# Side-chain requirements for a nanobody against a Deinococcus cold-shock protein

The site on this Deinococcus cold-shock protein poses a mixed chemical problem. Its strands present hydrophobic side chains beside charged residues and a glycine-rich loop, so a binder must cover nonpolar surface while accommodating polar groups that would otherwise face water.

Target sequence: MTDPQRVTAHFGEDLGGASLPGSITAMEGRGGVLRVALTPPTDGPQPSTGSECELEMHDGGRFRFVVTELLPESAEYRMKLLGKG

Starting nanobody (VHH): EVQLVESGGGLVQPGGSLRLSCAASGFTYDVIFMAWYRQAPGKGRELVAGIIGEGVPIYADSVKGRFTISRDNAKNTLYLQMNSLRPEDTAVYYCAALEYDAGADKVYEHWGQGTLVTVSS

Modelled complex:
């Protein structure tokens, strides 16, 4: 059974086009702000504040987000919804 | 103008059930997110359940297995089925929606006025 909170974050050229598996761990504050846990990249740059990605949901839907905050103790990122992919 | 109107709140005993409705109207742009939030007295507003896009539900850990969010696209209505209610579920429940204006590349946030749920013996 597919976990509906599972995602894949597809980053752009600034992270070498990395696709990082992860999960939505919380939704915070105002709507459209998520906490997302991502598997760290094994090589290359890590996501940082300002990084944009498309989150691919378990059903294949894609939505654009921007990283607004790093939560390094839990390997999480706050991300704000920017629109559809 | 966008309007979100919640209904279905009330007083219920622990272990009971309620179904909340959020009737939505007036959207101009794509609705990319709808959710139920709640706010207990003296606390911040927290997510209860949300739908990203057409049907990817997200639940707060405290409600998983007890609450079910659903959306009737034909009626533009969001529902929250709440089962096995507990006193800690007492809160004002708010409907929220995000519209995406592709032309302006902007997201617009909308909130309802809330509906009170009281779970008490």
């Amino acid at each position: 059974m597919t976990d509906p909170q599972r995602v894949t974050a597809h980053f752009g050229e600034d992270l070498g086009g990395a696709s990082l598996p992860g999960s939505i761990t919380a939704m915070e504050g105002r709507g459209g702000v998520l906490r997302v846990a991502l598997t760290p990249p094994t090589d290359g740059p890590q996501p940082s504040t300002g990084s944009e990605c498309e989150l691919e949901m378990h059903d294949g839907g894609r939505f654009r987000f921007v990283v607004t905050e790093l939560l390094p103790e839990s390997a999480e990122y706050r991300m704000k919804l920017l629109g559809k992919g | 103008e966008v309007q979100l109107v919640e209904s279905g709140g009330g007083l219920v005993q622990p272990g009971g059930s309620l179904r909340l409705s959020c009737a939505a109207s007036g959207f101009t742009y794509d609705v990319i997110f709808m959710a139920w939030y709640r706010q207990a007295p003296g606390k911040g507003r927290e997510l209860v359940a949300g739908i990203i896009g057409e049907g990817v539900p997200i639940y707060a850990d405290s409600v998983k297995g007890r609450f079910t969010i659903s959306r009737d696209n034909a009626k533009n209505t969001l529902y929250l089925q709440m089962n096995s209610l507990r006193p800690e579920d007492t809160a004002v429940y708010y409907c929220a929606a995000l519209e995406y204006d592709a032309g302006a590349d902007k997201v617009y946030e909308h909130w309802g006025q809330g509906t009170l749920v009281t779970v008490s013996s």

All structures and outcomes described here are computed, and none has been confirmed by experiment. Numbering runs sequentially along each chain, and residues belong to the binder unless labelled as the target's. Each trial modifies the best design so far, the incumbent, and is compared with it; edits are carried forward only where stated.

1. L98H/E109Y is predicted to destabilize the complex severely. In the starting CDR3, L98 rests against target G31 and E109 forms a salt bridge with target R30. The variant cannot be placed reliably. Losing the charge pair is a plausible cause, although the edits are not separated.

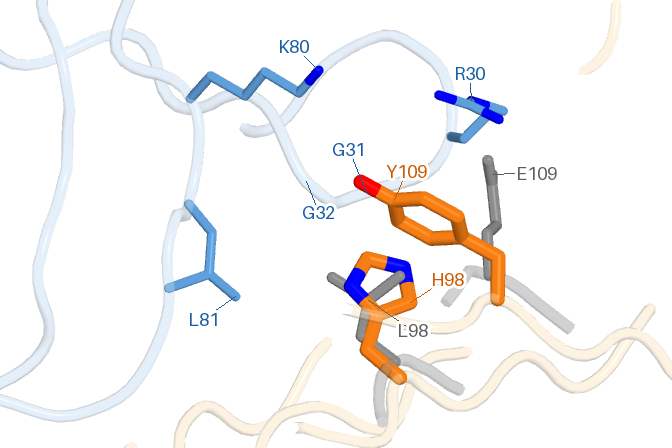
L98H/E109Y near target R30 and G31, with old side chains gray, new ones orange and target residues blue. These views use one predicted model apiece and draw its polar contacts as dashes; some don't hold up in repeat predictions, and the text doesn't count them.

2. I52M/E109Y is predicted to weaken binding greatly. I52 in CDR2 ordinarily meets the hydrophobic target residues L34, M57 and F63, but the new geometry is uncertain. The recurrence of E109Y casts suspicion on the loss of the acid without clearing the methionine.

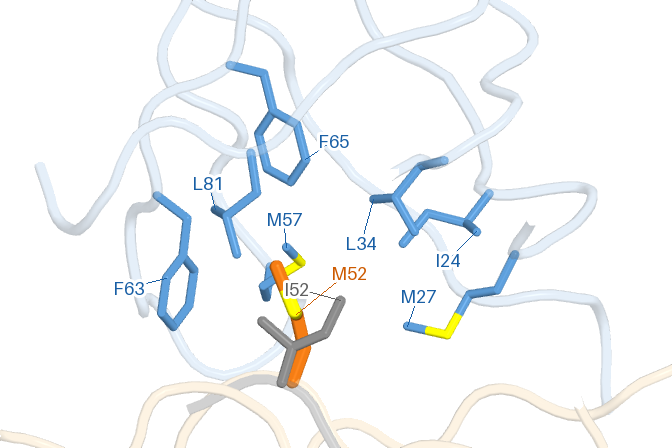
I52M beside target L34, M57 and F63.

3. With D30L, the modelled interaction gets weaker. The CDR1 aspartate pairs with target K84, which leucine cannot do. No dependable arrangement emerges, but this single edit suggests that the charge is useful.

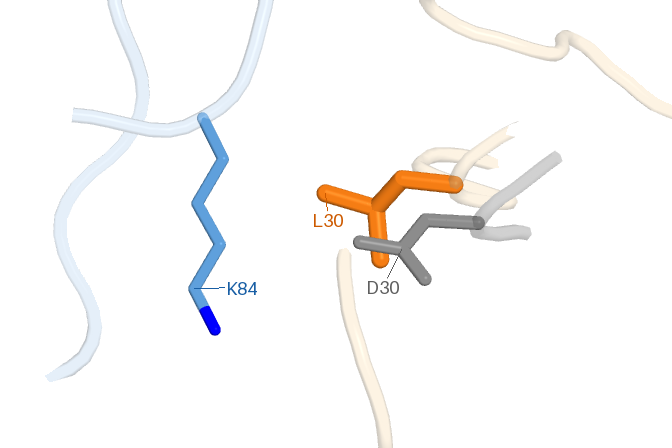
D30L beside target K84.

4. Y59F/L98R is predicted to be strongly deleterious. Y59 in CDR2 has no consistent target contact, whereas L98 lies against target G31. A positive charge may be unwelcome near the loop bearing target R30, though the variant's placement is too uncertain to show this.

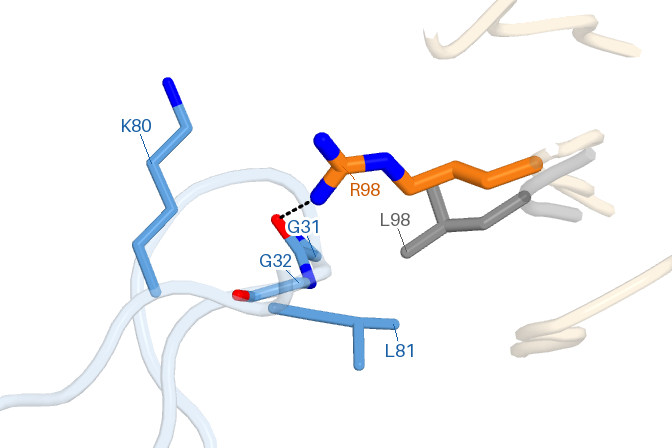
L98R near target G31, G32, K80 and L81.

5. I52L/V56A is predicted to be neutral, and the incumbent stays. L52 keeps target M57 and F63 while exchanging target L34 for target F65 and L81. Also in CDR2, position 56 shifts from target H58 to target P4. The hydrophobic patch seems to tolerate some aliphatic repacking.

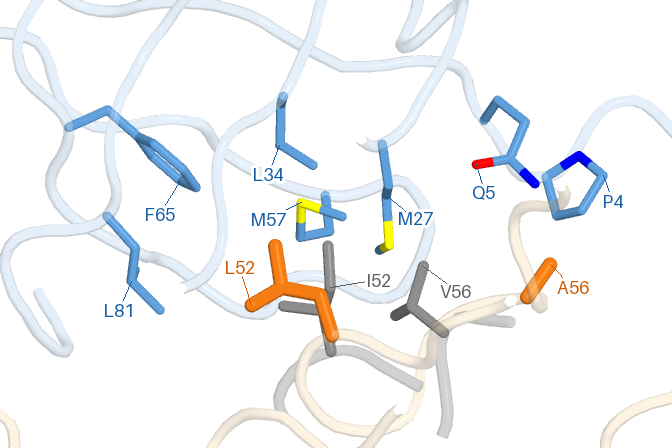
I52L/V56A with target P4, L34, M57, F65 and L81.

6. G53S is predicted to impair binding. The CDR2 glycine only grazes target F63; serine lies against that ring and hydrogen-bonds to target D59. However, I32 loses contact with target G83, so the added bond may come at the expense of neighbouring fit.

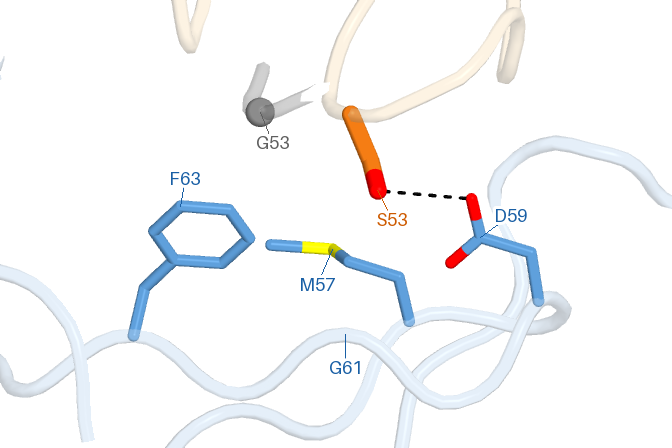
G53S near target D59 and F63.

7. G53F makes the modelled interaction much weaker. A bulky ring replaces the glycine beside target F63, and no reliable complex results. Together with the serine variant, this suggests limited room or a backbone shape that favors glycine.

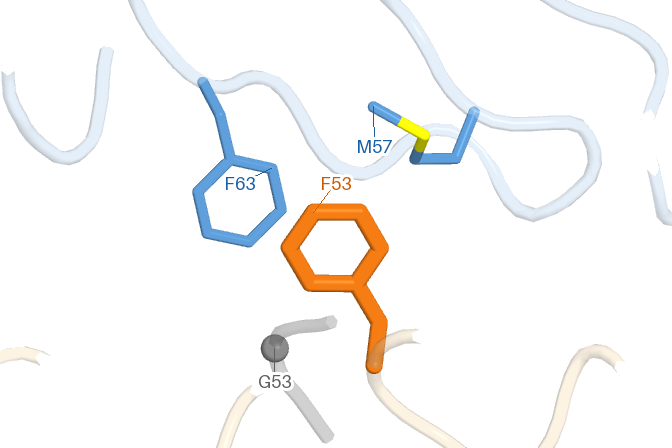
G53F beside target M57 and F63.

8. F33H is predicted to strengthen binding and enters the incumbent. Both rings at this CDR1 position contact target M27, so the contacts do not explain the gain. A smaller, more polar ring may better suit the exposed backbone of the nearby target loop.

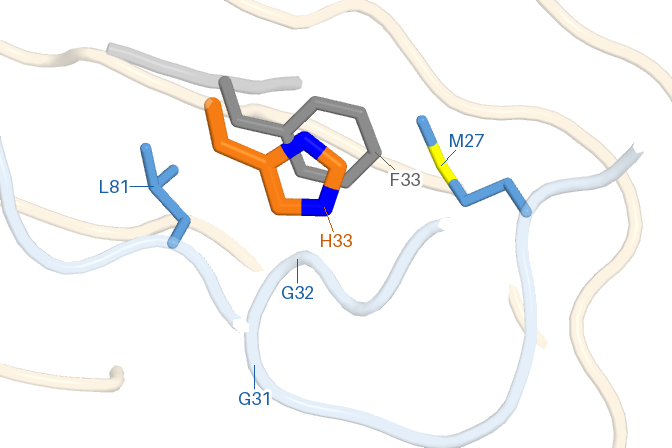
F33H with target M27, G31, G32 and L81.

9. I32L is predicted to destabilize the complex markedly. In CDR1, I32 fits against target F63, L81, G83 and K84, while the leucine variant has no well-defined placement. Because the two side chains are isomers, the position of the branch probably matters more than hydrophobicity alone.

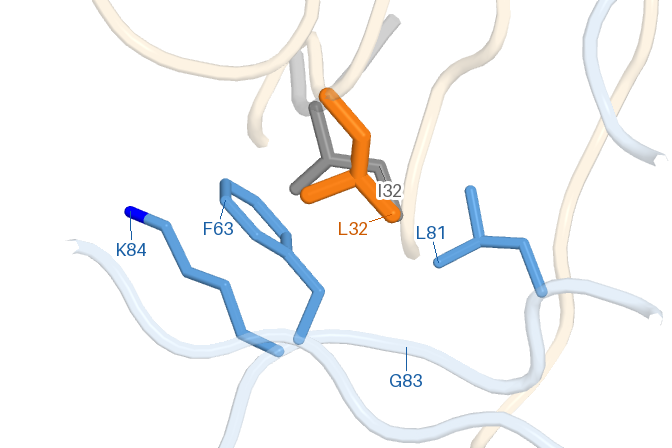
I32L among target F63, L81, G83 and K84.

10. For I32M/I52F, binding is predicted to weaken sharply. M32 retains the partners of I32, and F52, like the incumbent's I52, contacts target M27, L34, M57, F63 and F65. D30 even adds packing against target K84. These contacts leave the loss unexplained, although poorer shape matching is possible.

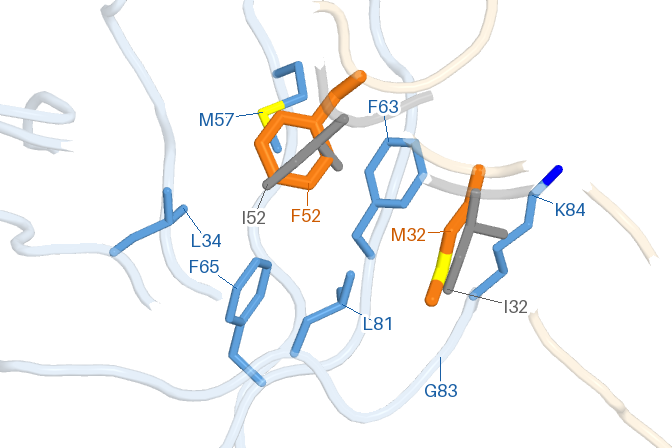
I32M/I52F with target L34, M57, F63, F65 and L81.

11. P57M/I58L is predicted to be beneficial, and both CDR2 edits are carried forward. Neither residue at binder position 57 touches the target consistently. L58 keeps target I24 and M27 and trades target A26 for target Q5. The G55 backbone gains a hydrogen bond to target H58, while I52 loses target M57. The loop may be settling differently, but neither edit can be credited alone.

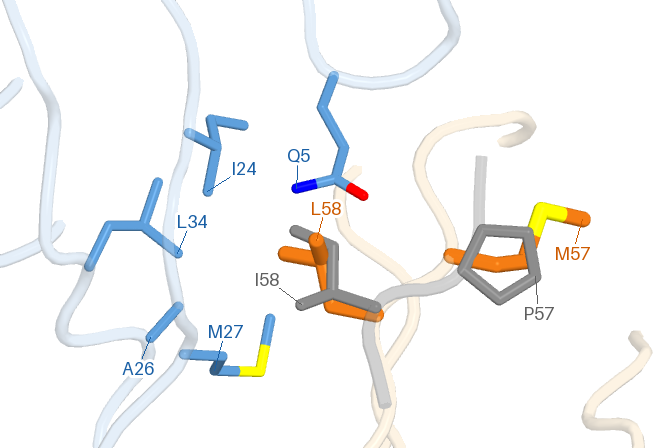
P57M/I58L near target Q5, I24, A26 and M27.

12. G55W/D105G is predicted to impair binding severely. W55 preserves the backbone bond to target H58, and I52 regains target M57. In CDR3, however, G105 merely brushes target L82, and target R64 loses both its salt bridge with D105 and its hydrogen bond with Y100. That disruption is the likelier cause, though tryptophan may contribute.

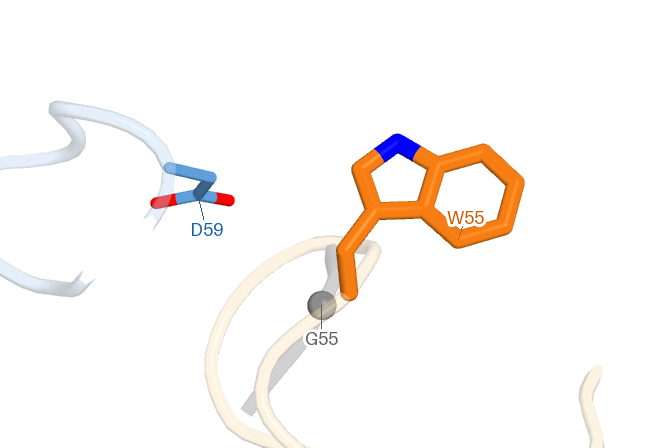
G55W beside target D59.

13. With D105G/V107T, the modelled interaction becomes far weaker. The acid facing target R64 is again removed, and V107, which contacts target L82, becomes polar. Either change could be costly, and the variant's contacts cannot be assigned with confidence.

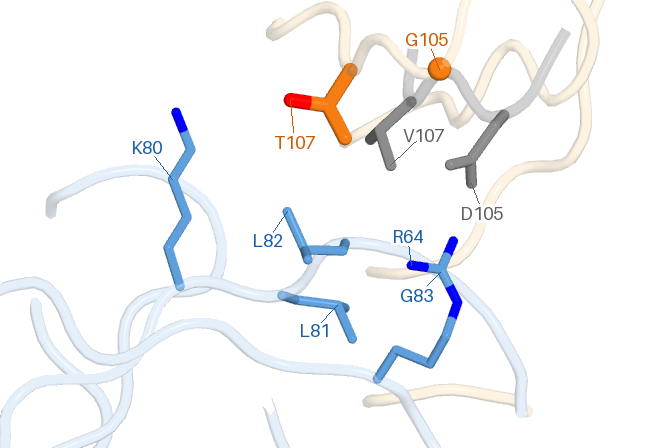
D105G/V107T near target R64 and L82.

14. D30N/I32P is predicted to be highly deleterious. Asparagine removes the charge that pairs with target K84, while proline replaces the isoleucine against target F63 and L81 and restricts the backbone. Both CDR1 interactions may suffer, but no trustworthy arrangement is available to inspect.

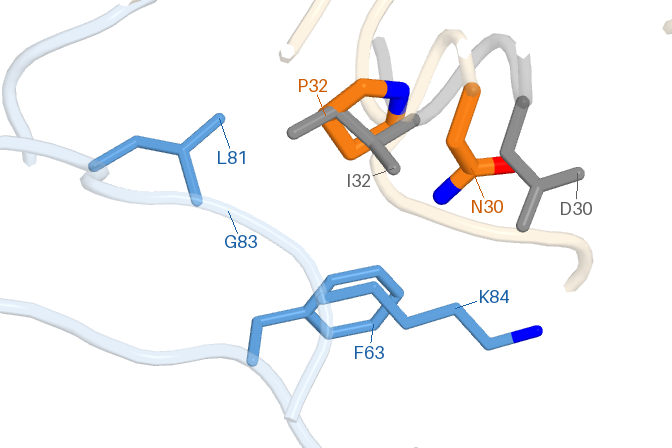
D30N/I32P with target F63, L81, G83 and K84.

15. Y100P is predicted to destabilize the complex greatly. This CDR3 tyrosine covers target G83 and K84 and hydrogen-bonds to target R64. Proline offers neither the aromatic surface nor the hydroxyl and may distort the loop, which could explain why the binder's position becomes uncertain.

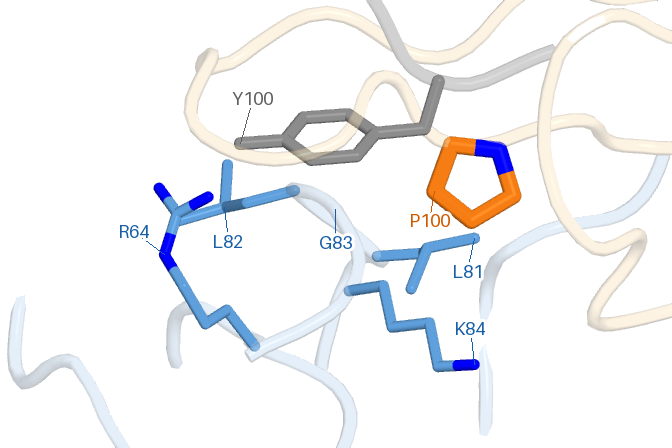
Y100P near target R64, G83 and K84.

16. H33F/G55S is predicted to weaken binding substantially. Position 33 still contacts target M27, and position 55 exchanges its backbone bond to target H58 for a hydrogen bond to target D59. I52 regains target M57, but framework Y37 loses its packing against target R30. Trial 8 suggests that restoring phenylalanine contributes; the share due to serine is unknown.

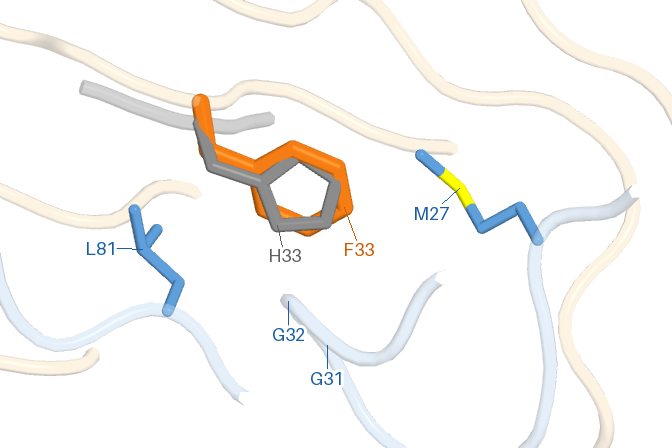
H33F with target M27, G31 and G32.

17. L58V/L98K leaves the modelled interaction much weaker. V58 trades target Q5 for target A26, and K98 only skims target G31 and L81. I52 regains target M57 and the binder's M57 backbone bonds to target Q5. Against this, Y37 loses its bond to the target G29 backbone, and target R30 loses both E109 and W111. As with arginine, a positive charge at position 98 may unsettle the contacts around this loop.

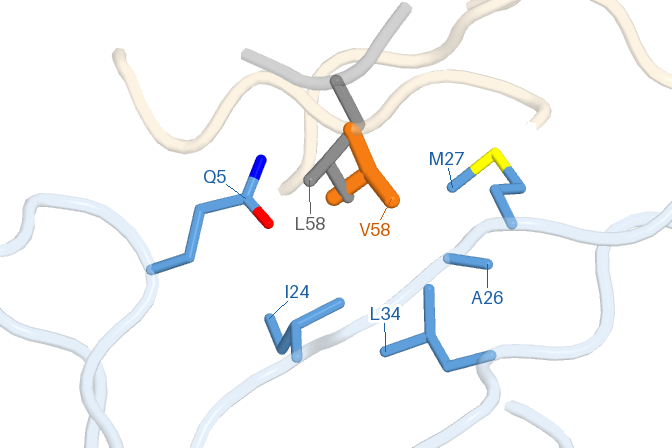
L58V near target Q5, I24, A26 and M27.

18. G55I/L98Y is predicted to stabilize the complex, and both edits join the incumbent. I55 lies against target H58 and D59 in place of the former backbone bond. Y98 keeps contact with target G31 and adds a hydrogen bond to its backbone. H33 now meets target G31 and G32, bonding to the latter's backbone, while L58 loses target Q5. Better engagement of the glycine-rich loop is a reasonable explanation, though the edits are not isolated.

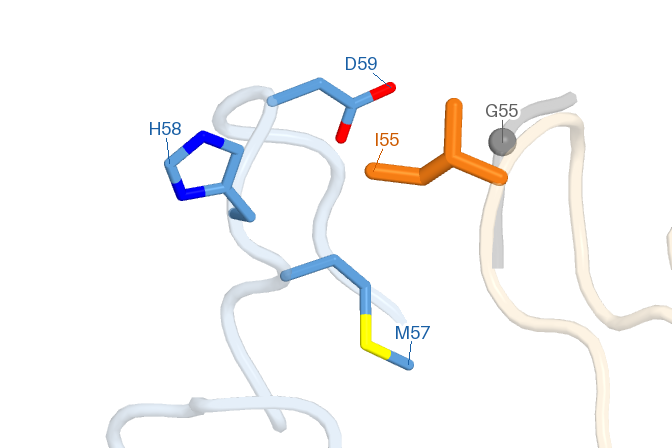
G55I beside target M57, H58 and D59.

The best design overall carries F33H/G55I/P57M/I58L/L98Y. Its interface is modelled with confidence, and it is predicted to bind far more strongly than the starting nanobody.

Final sequence: EVQLVESGGGLVQPGGSLRLSCAASGFTYDVIHMAWYRQAPGKGRELVAGIIGEIVMLYADSVKGRFTISRDNAKNTLYLQMNSLRPEDTAVYYCAAYEYDAGADKVYEHWGQGTLVTVSS

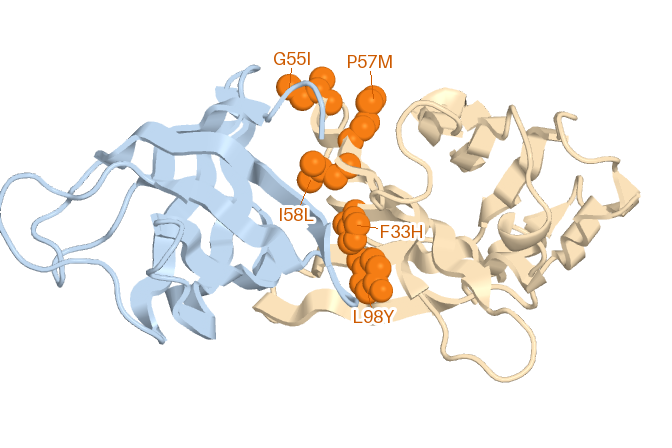
The final complex, with the target pale blue, the binder pale orange and side chains that differ from the start as orange spheres.

Against this target, the predictions favor an aliphatic centre of well-matched shape: I32 against target F63 and L81, isoleucine or possibly leucine at position 52 against target F63, and L58, introduced with binder M57, against target I24 and M27. Around it, they favor the acids D30, D105 and E109, facing target K84, R64 and R30 respectively, with Y100 also engaging target R64. The glycine-rich loop appears best served by rings that can hydrogen-bond to backbone, namely H33, Y37 and Y98, while I55 covers target H58 and D59. The predictions disfavor enlarging G53, changing the branching of I32 and placing proline at position 100. Largely on the evidence of paired edits, they also disfavor removing the acids or putting a positive charge at position 98.